Engineer: Our nanobody covers a patch of loops and neighbouring strands on a zinc-ribbon 15 domain-containing protein from Devosia.

The target is: MPSPYRGEMPYPGKEWTLRHAAEDGQIVICKCNLCKREVRYLAADLLPFLHPDRDALEPPFACSRCGNANWVRVTLTYPTSWDFGVMVIRRPGAVKQVQTWKWVKLGE

The starting binder is: QVQLQESGGGLVQAGGSLRLSCAASGSTISGLTVGWYRQAPGKQREFVAISDRKGTYYAGSVKGRFTISRDNAKNTVYLQMNSLEPEDTAVYYCNVFGDFDIYWGQGTQVTVSA

In silico complex, binder last:
């Protein structure tokens, strides 16, 4: 997503952290440049799970479809009034426990 | 889908050391952001250590005492905990950032007695 939205963009040589992005209300856009899958997060929603001083442009997630690549890139943007109710983002949901099963021989 | 299992917790005296392990299955953790978190009774879960492609990061309360590491061949993340204090008592969880999601282990108890 190019930056048609108002707000500060990261520049080479400047440190812009996850905390800065969260405080500014930025959207973190993670896109795999190989398979083109794109997922958007609120920067503030990532703070509980990541160090606040990490580079905001370092991808926190990988793309499983690529298998082996660091093709995921991060773009930061600011929401505009036109994005509300329209832009689809991923947010933390319910935590689920998954029952696992193991294979055993009968009687063991 | 990535499955994580922590081990290595237990009871230890203050000043002691423990090494926690987090074995991953279902996908390689090579190149992924991985982390350790802890939660004491009645408190919010807190960040302990994270390893990503650019480096490692630690909570101020554990810096210098704890070290996160990984062994990609064993698909395992470690947390070496030295100079343990009673305030380090908590359930420790590992996580992995994969497939645009966060996968968590079920936790291992660490108890540090005075």

Analyst: Every structure and binding change here is computed, not measured. Numbering runs sequentially along each chain, without an antibody scheme. Mutated residues belong to the binder, and their contacts to the target.

Engineer: Take Asp52Arg in CDR2, with Asp99Ser and Phe100Lys in CDR3. The aspartates form salt bridges with target Arg54 and Arg37 respectively, while Phe100 nestles against Cys30, Val39 and Phe61. What is the predicted consequence?

Analyst: Decline. No reliable pose emerges, but adding positive charge near arginines while removing a hydrophobic anchor plausibly hurts. The start remains the reference.

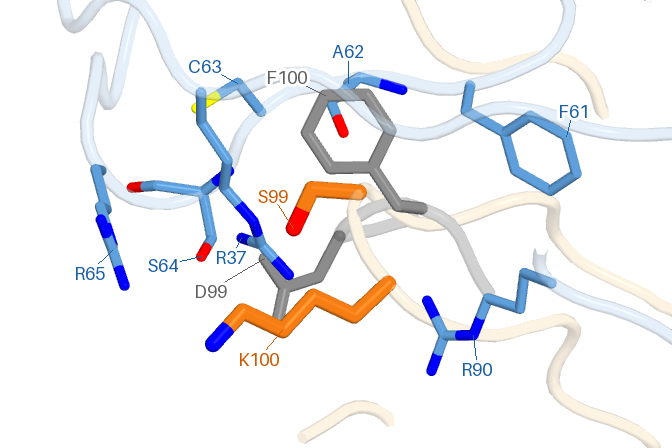
Phe100Lys and Asp99Ser overlaid on the earlier pose near target Arg37, Phe61 and Ser64, with old side chains gray, new ones orange and target residues blue. The close-ups each come from a single predicted structure, whose polar contacts are dashed; the text counts only contacts that most of the models share.

Engineer: Is binding lower or higher after Asn95Ile, Phe97Leu and Ile102Thr in CDR3? Asn95 has no steady partner; the other two share target Phe49 and Phe61.

Analyst: Predicted lower, with the placement uncertain. Smaller side chains may cover those rings less well.

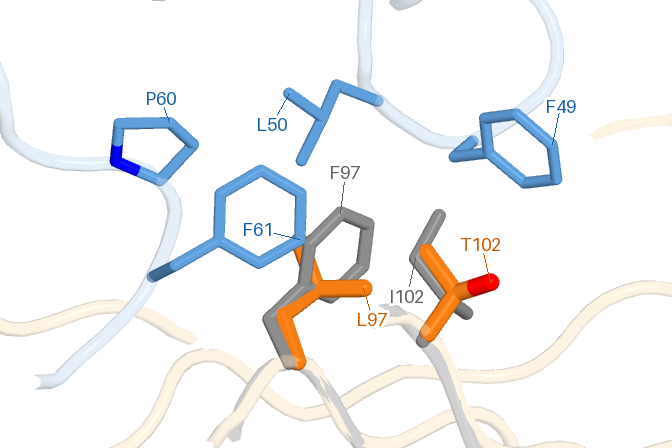
Phe97Leu and Ile102Thr near target Phe49 and Phe61.

Engineer: Would Phe97Asn with Phe100Ile make the complex more or less stable? Both rings lie against target Phe61.

Analyst: Less stable, by prediction. The docking is unresolved, though losing both rings probably leaves hydrophobic surface uncovered.

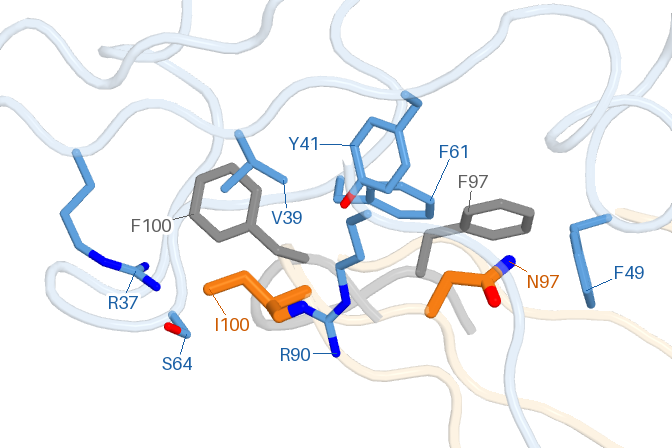
Phe97Asn and Phe100Ile near target Val39, Phe49 and Phe61.

Engineer: Is Thr33Ser with Asp52Tyr a downgrade? Thr33, in CDR1, grazes target Leu50 and Pro60; Asp52 pairs with Arg54.

Analyst: Yes, a predicted downgrade, without a trustworthy pose. Tyrosine cannot supply that salt bridge, which may matter.

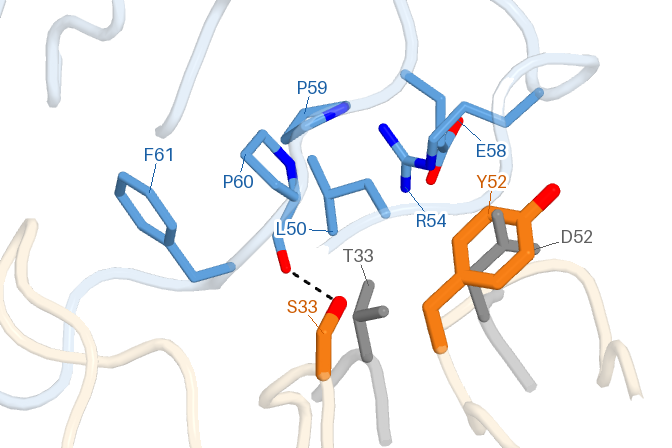
Thr33Ser and Asp52Tyr near target Leu50, Arg54 and Pro60.

Engineer: How would Ile50Leu and Gly98Asp change engagement? Ile50, in CDR2, rests on target Leu50 and His51; Gly98 skims Ala62.

Analyst: They strengthen modelled engagement, and this design becomes the reference. The new leucine keeps only target Leu50, while Asp98 brushes Phe61 through Ser64. These modest changes don't explain the gain.

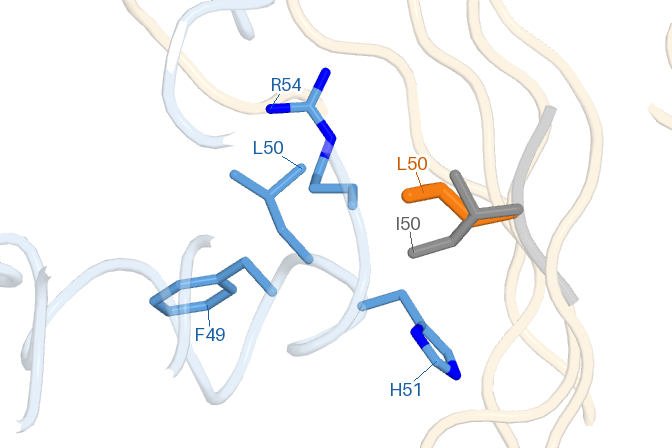
Ile50Leu near target Leu50 and His51.

Engineer: True or false: Arg53Lys, Lys54Ile and Asp98Asn weaken binding. Arg53 pairs with target Glu58 and Lys54 with Asp55; Asp98 makes only glancing contact.

Analyst: True, as predicted, though the pose is doubtful. Disturbing CDR2's charge pairs could contribute, but so could changing Asp98.

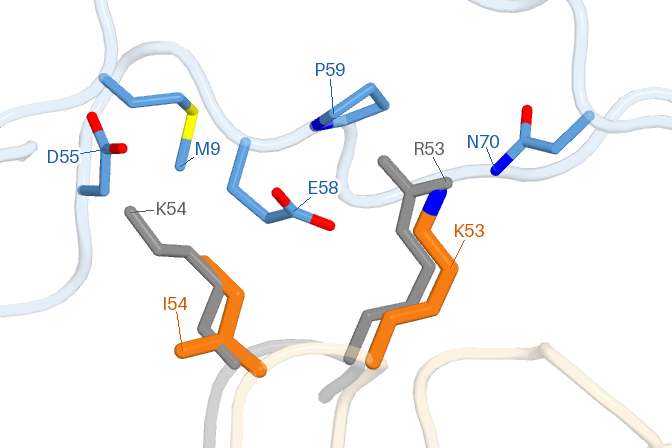
Arg53Lys and Lys54Ile near target Asp55 and Glu58.

Engineer: A verdict on Tyr58Leu, Phe100Tyr and Ile102Met? Tyr58 grazes target His51, Phe100 sits against Cys30 and Val39, and Ile102 against Phe49 and Phe61.

Analyst: Decline, in the predictions. With no dependable structure, I can only suggest that tyrosine's hydroxyl suits Phe100's largely nonpolar niche poorly.

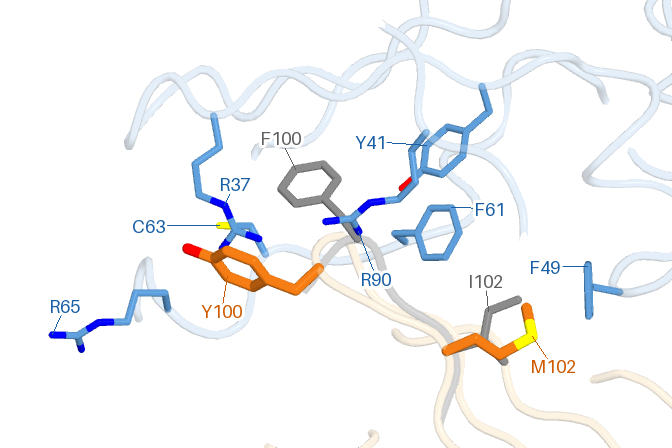
Phe100Tyr and Ile102Met overlaid on the earlier pose near target Arg37, Phe49 and Phe61.

Engineer: Lower or higher with Leu50Met, Tyr57Thr and Phe97Leu? Binder Leu50 meets target Leu50, Tyr57 meets His51 and Arg54, and Phe97 spans Phe49, Leu50 and Phe61.

Analyst: Computed binding is lower. Met50 trades target Leu50 for His51, Thr57 loses Arg54, and Leu97 loses Phe49. Binder Arg53 also stops packing against Glu58. Thinner packing is the likely cause.

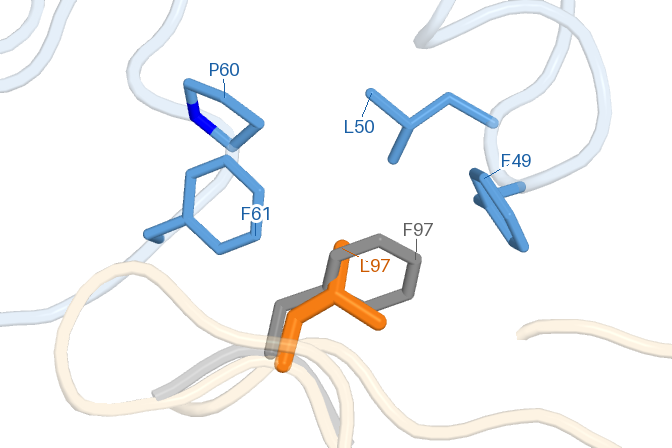
Phe97Leu near target Phe49, Leu50 and Phe61.

Engineer: More or less stable with Leu50Ile, Phe97Ile and Asp98Ser? The first two both touch target Leu50, and Asp98 skirts the loop around Ala62.

Analyst: Much less stable in the model, with no clear pose. Isoleucine probably cannot match Phe97's reach, though nothing isolates that mutation.

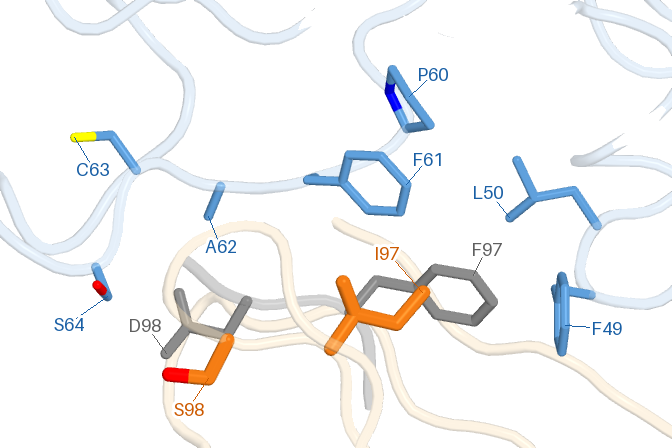
Phe97Ile and Asp98Ser near target Phe49, Phe61 and Ala62.

Engineer: Would Leu50Pro, Asp52Glu and Tyr57Ser be a downgrade? These positions contact target Leu50, Arg54, and His51 plus Arg54, respectively.

Analyst: Yes, a large predicted downgrade, and the placement is unreliable. Proline may distort the binder's strand, serine lacks a ring, and glutamate keeps the charge but changes its reach.

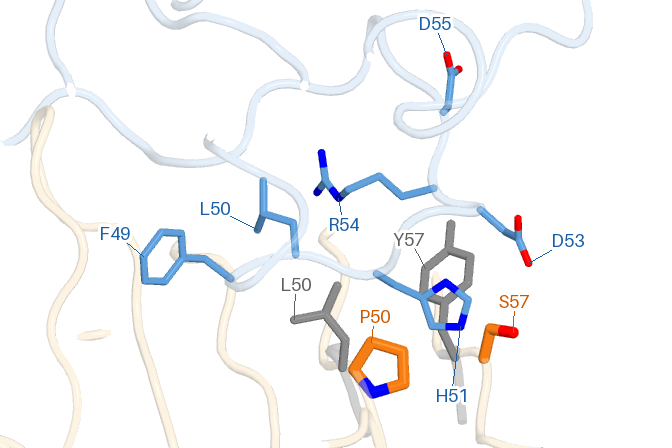
Leu50Pro and Tyr57Ser near target Leu50, His51 and Arg54.

Engineer: How do Gly31Asn, Lys54Asn and Asp101Glu affect engagement? Gly31 has no steady contact, Lys54 lies against target Asp55 and Glu58, and Asp101 just reaches Phe61 and Arg90.

Analyst: They strengthen predicted engagement, giving a new reference. Asn31 stays free, Asn54 hydrogen-bonds to Glu58, and Glu101 forms a salt bridge with Arg90, perhaps thanks to its extra length. The pose also shifts: binder Leu32 and Thr33 gain packing, binder Tyr37 moves its hydrogen bond from target Phe49's backbone to Pro48's, and binder Phe47 leaves His51. No mutation earns sole credit.

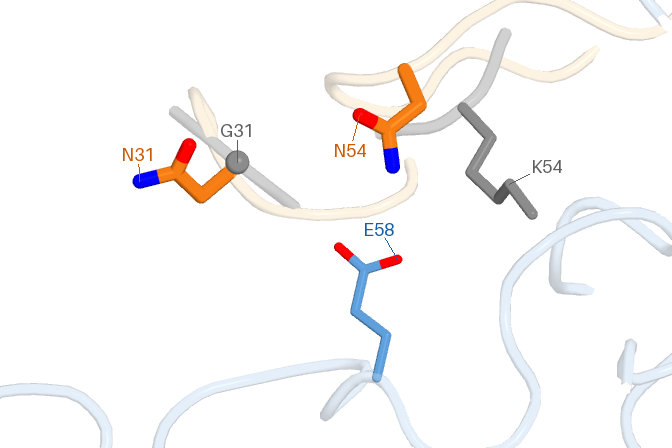
Lys54Asn and Gly31Asn, with the old binder overlaid on the new pose and target Glu58 drawn.

Engineer: True or false: Thr33Val, Gly55Thr and Phe97Val weaken binding. Thr33 now rests on target Leu50, Gly55 grazes His51, and Phe97 contacts Tyr41, Leu46, Leu50 and Phe61.

Analyst: True, expected binding is far weaker. The geometry is uncertain, but valine seems too small to fill Phe97's place.

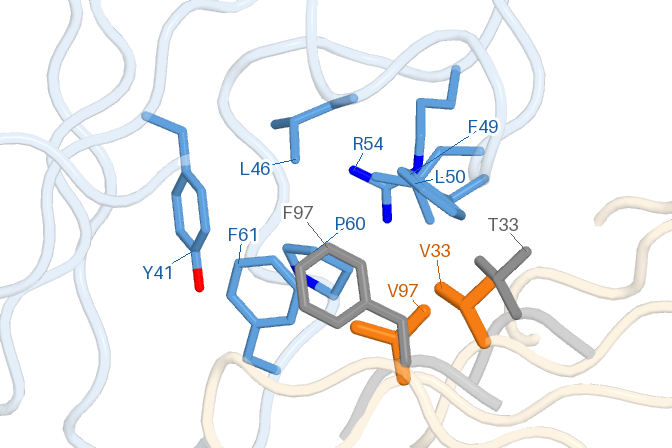
Phe97Val and Thr33Val near target Tyr41, Leu46, Leu50 and Phe61.

Engineer: Arg53Gly, Asp98Gly and Asp99Thr? Arg53 pairs with target Glu58, Asp98 brushes Phe61 and Ala62, and Asp99 bonds to Arg37, Ala62 and Ser64.

Analyst: Decline, predicted to be steep. No pose is convincing; two salt bridges become impossible, and the glycines may loosen their loops.

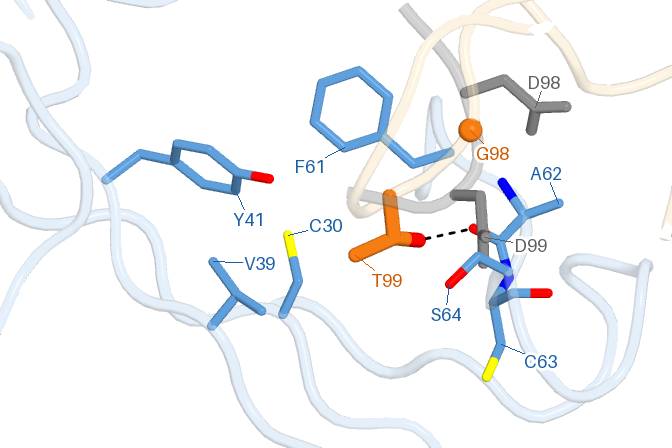
Asp99Thr and Asp98Gly near target Phe61, Ala62 and Ser64.

Engineer: Lower or higher after Thr56Gln, Tyr57Ile and Ile102Ser? Thr56's backbone hydrogen-bonds to target His51, Tyr57 covers His51 and Pro52, and Ile102 touches Phe49.

Analyst: Far lower by prediction, with the docking unsettled. Losing a flat ring and a nonpolar side chain could weaken both patches.

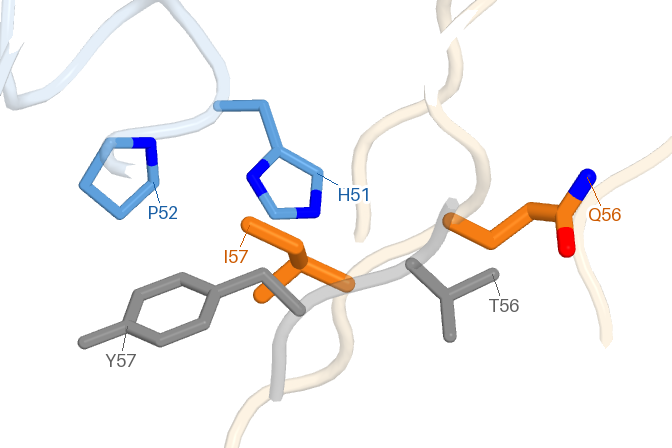
Thr56Gln and Tyr57Ile near target His51 and Pro52.

Engineer: More or less stable with Gly55Ser and Glu101Lys? Gly55 skims target His51, and Glu101 pairs with Arg90.

Analyst: Much less stable, as modelled. Ser55 has no steady partner, and Lys101 merely brushes Phe61. The pose shifts, undoing the packing gained by binder Leu32 and Thr33. Repulsion from Arg90 is a plausible contributor.

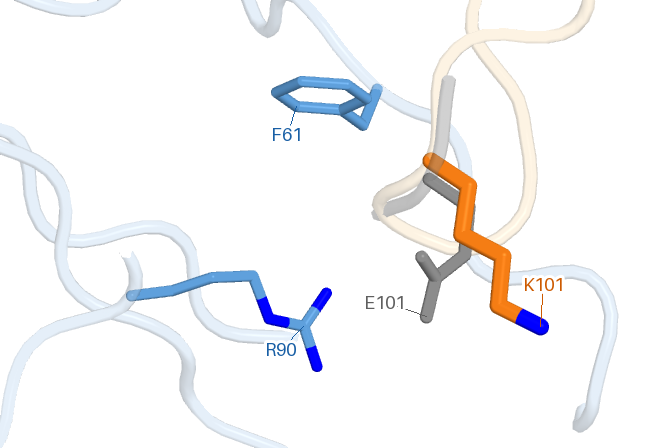
Glu101Lys near target Phe61 and Arg90.

Engineer: Are Val34Met, Tyr58Val and Ile102Val a downgrade? Only Ile102 has a steady contact, with target Phe49.

Analyst: No, a predicted upgrade, and these mutations are kept. Val102 still meets Phe49, Met34 and Val58 make no steady contact, and binder Asn54 loses its hydrogen bond to Glu58. The contacts leave this gain unexplained.

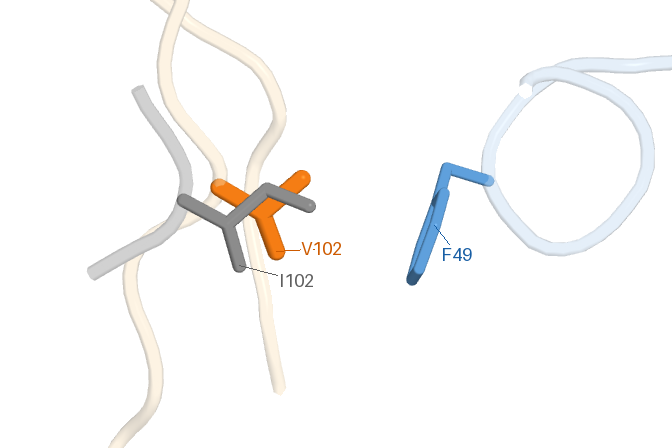
Ile102Val beside target Phe49.

Engineer: Which design is best overall?

Analyst: That one, combining Gly31Asn, Val34Met, Ile50Leu, Lys54Asn, Tyr58Val, Gly98Asp, Asp101Glu and Ile102Val. Its predicted binding far exceeds the start's, though the interface is only moderately certain.

Its sequence is: QVQLQESGGGLVQAGGSLRLSCAASGSTISNLTMGWYRQAPGKQREFVALSDRNGTYVAGSVKGRFTISRDNAKNTVYLQMNSLEPEDTAVYYCNVFDDFEVYWGQGTQVTVSA

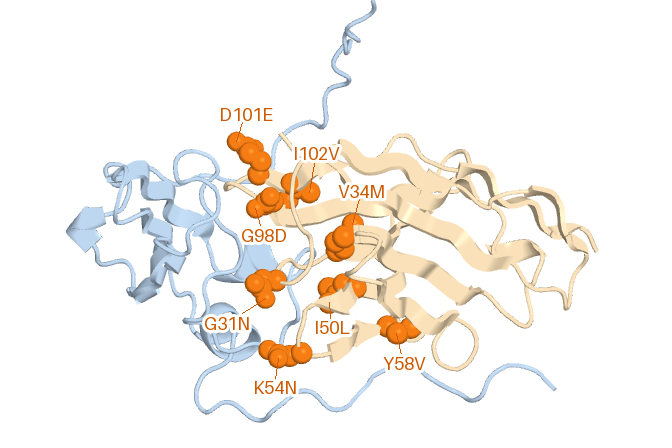
The final complex, with the target pale blue, the binder pale orange and side chains differing from the start as orange spheres.

Engineer: What does this target want from a binder?

Analyst: The predictions favor aromatic packing bordered by charge pairs, though every design combines mutations, so individual preferences are inferred. Keep binder Phe97 and Phe100 in the hydrophobic surface around target Phe61, and Tyr57 over His51 and Pro52. Leucine suits binder position 50, and a branched nonpolar residue suits 102, against target Phe49.

They also favor acids at binder positions 52, 99 and 101, facing target Arg54, Arg37 and Arg90, and binder Arg53 facing Glu58. Asp98 is worth retaining, although its role is unclear. Avoid shrinking the aromatic anchors, adding polarity at 100 or 102, or placing positive charge opposite the target's arginines.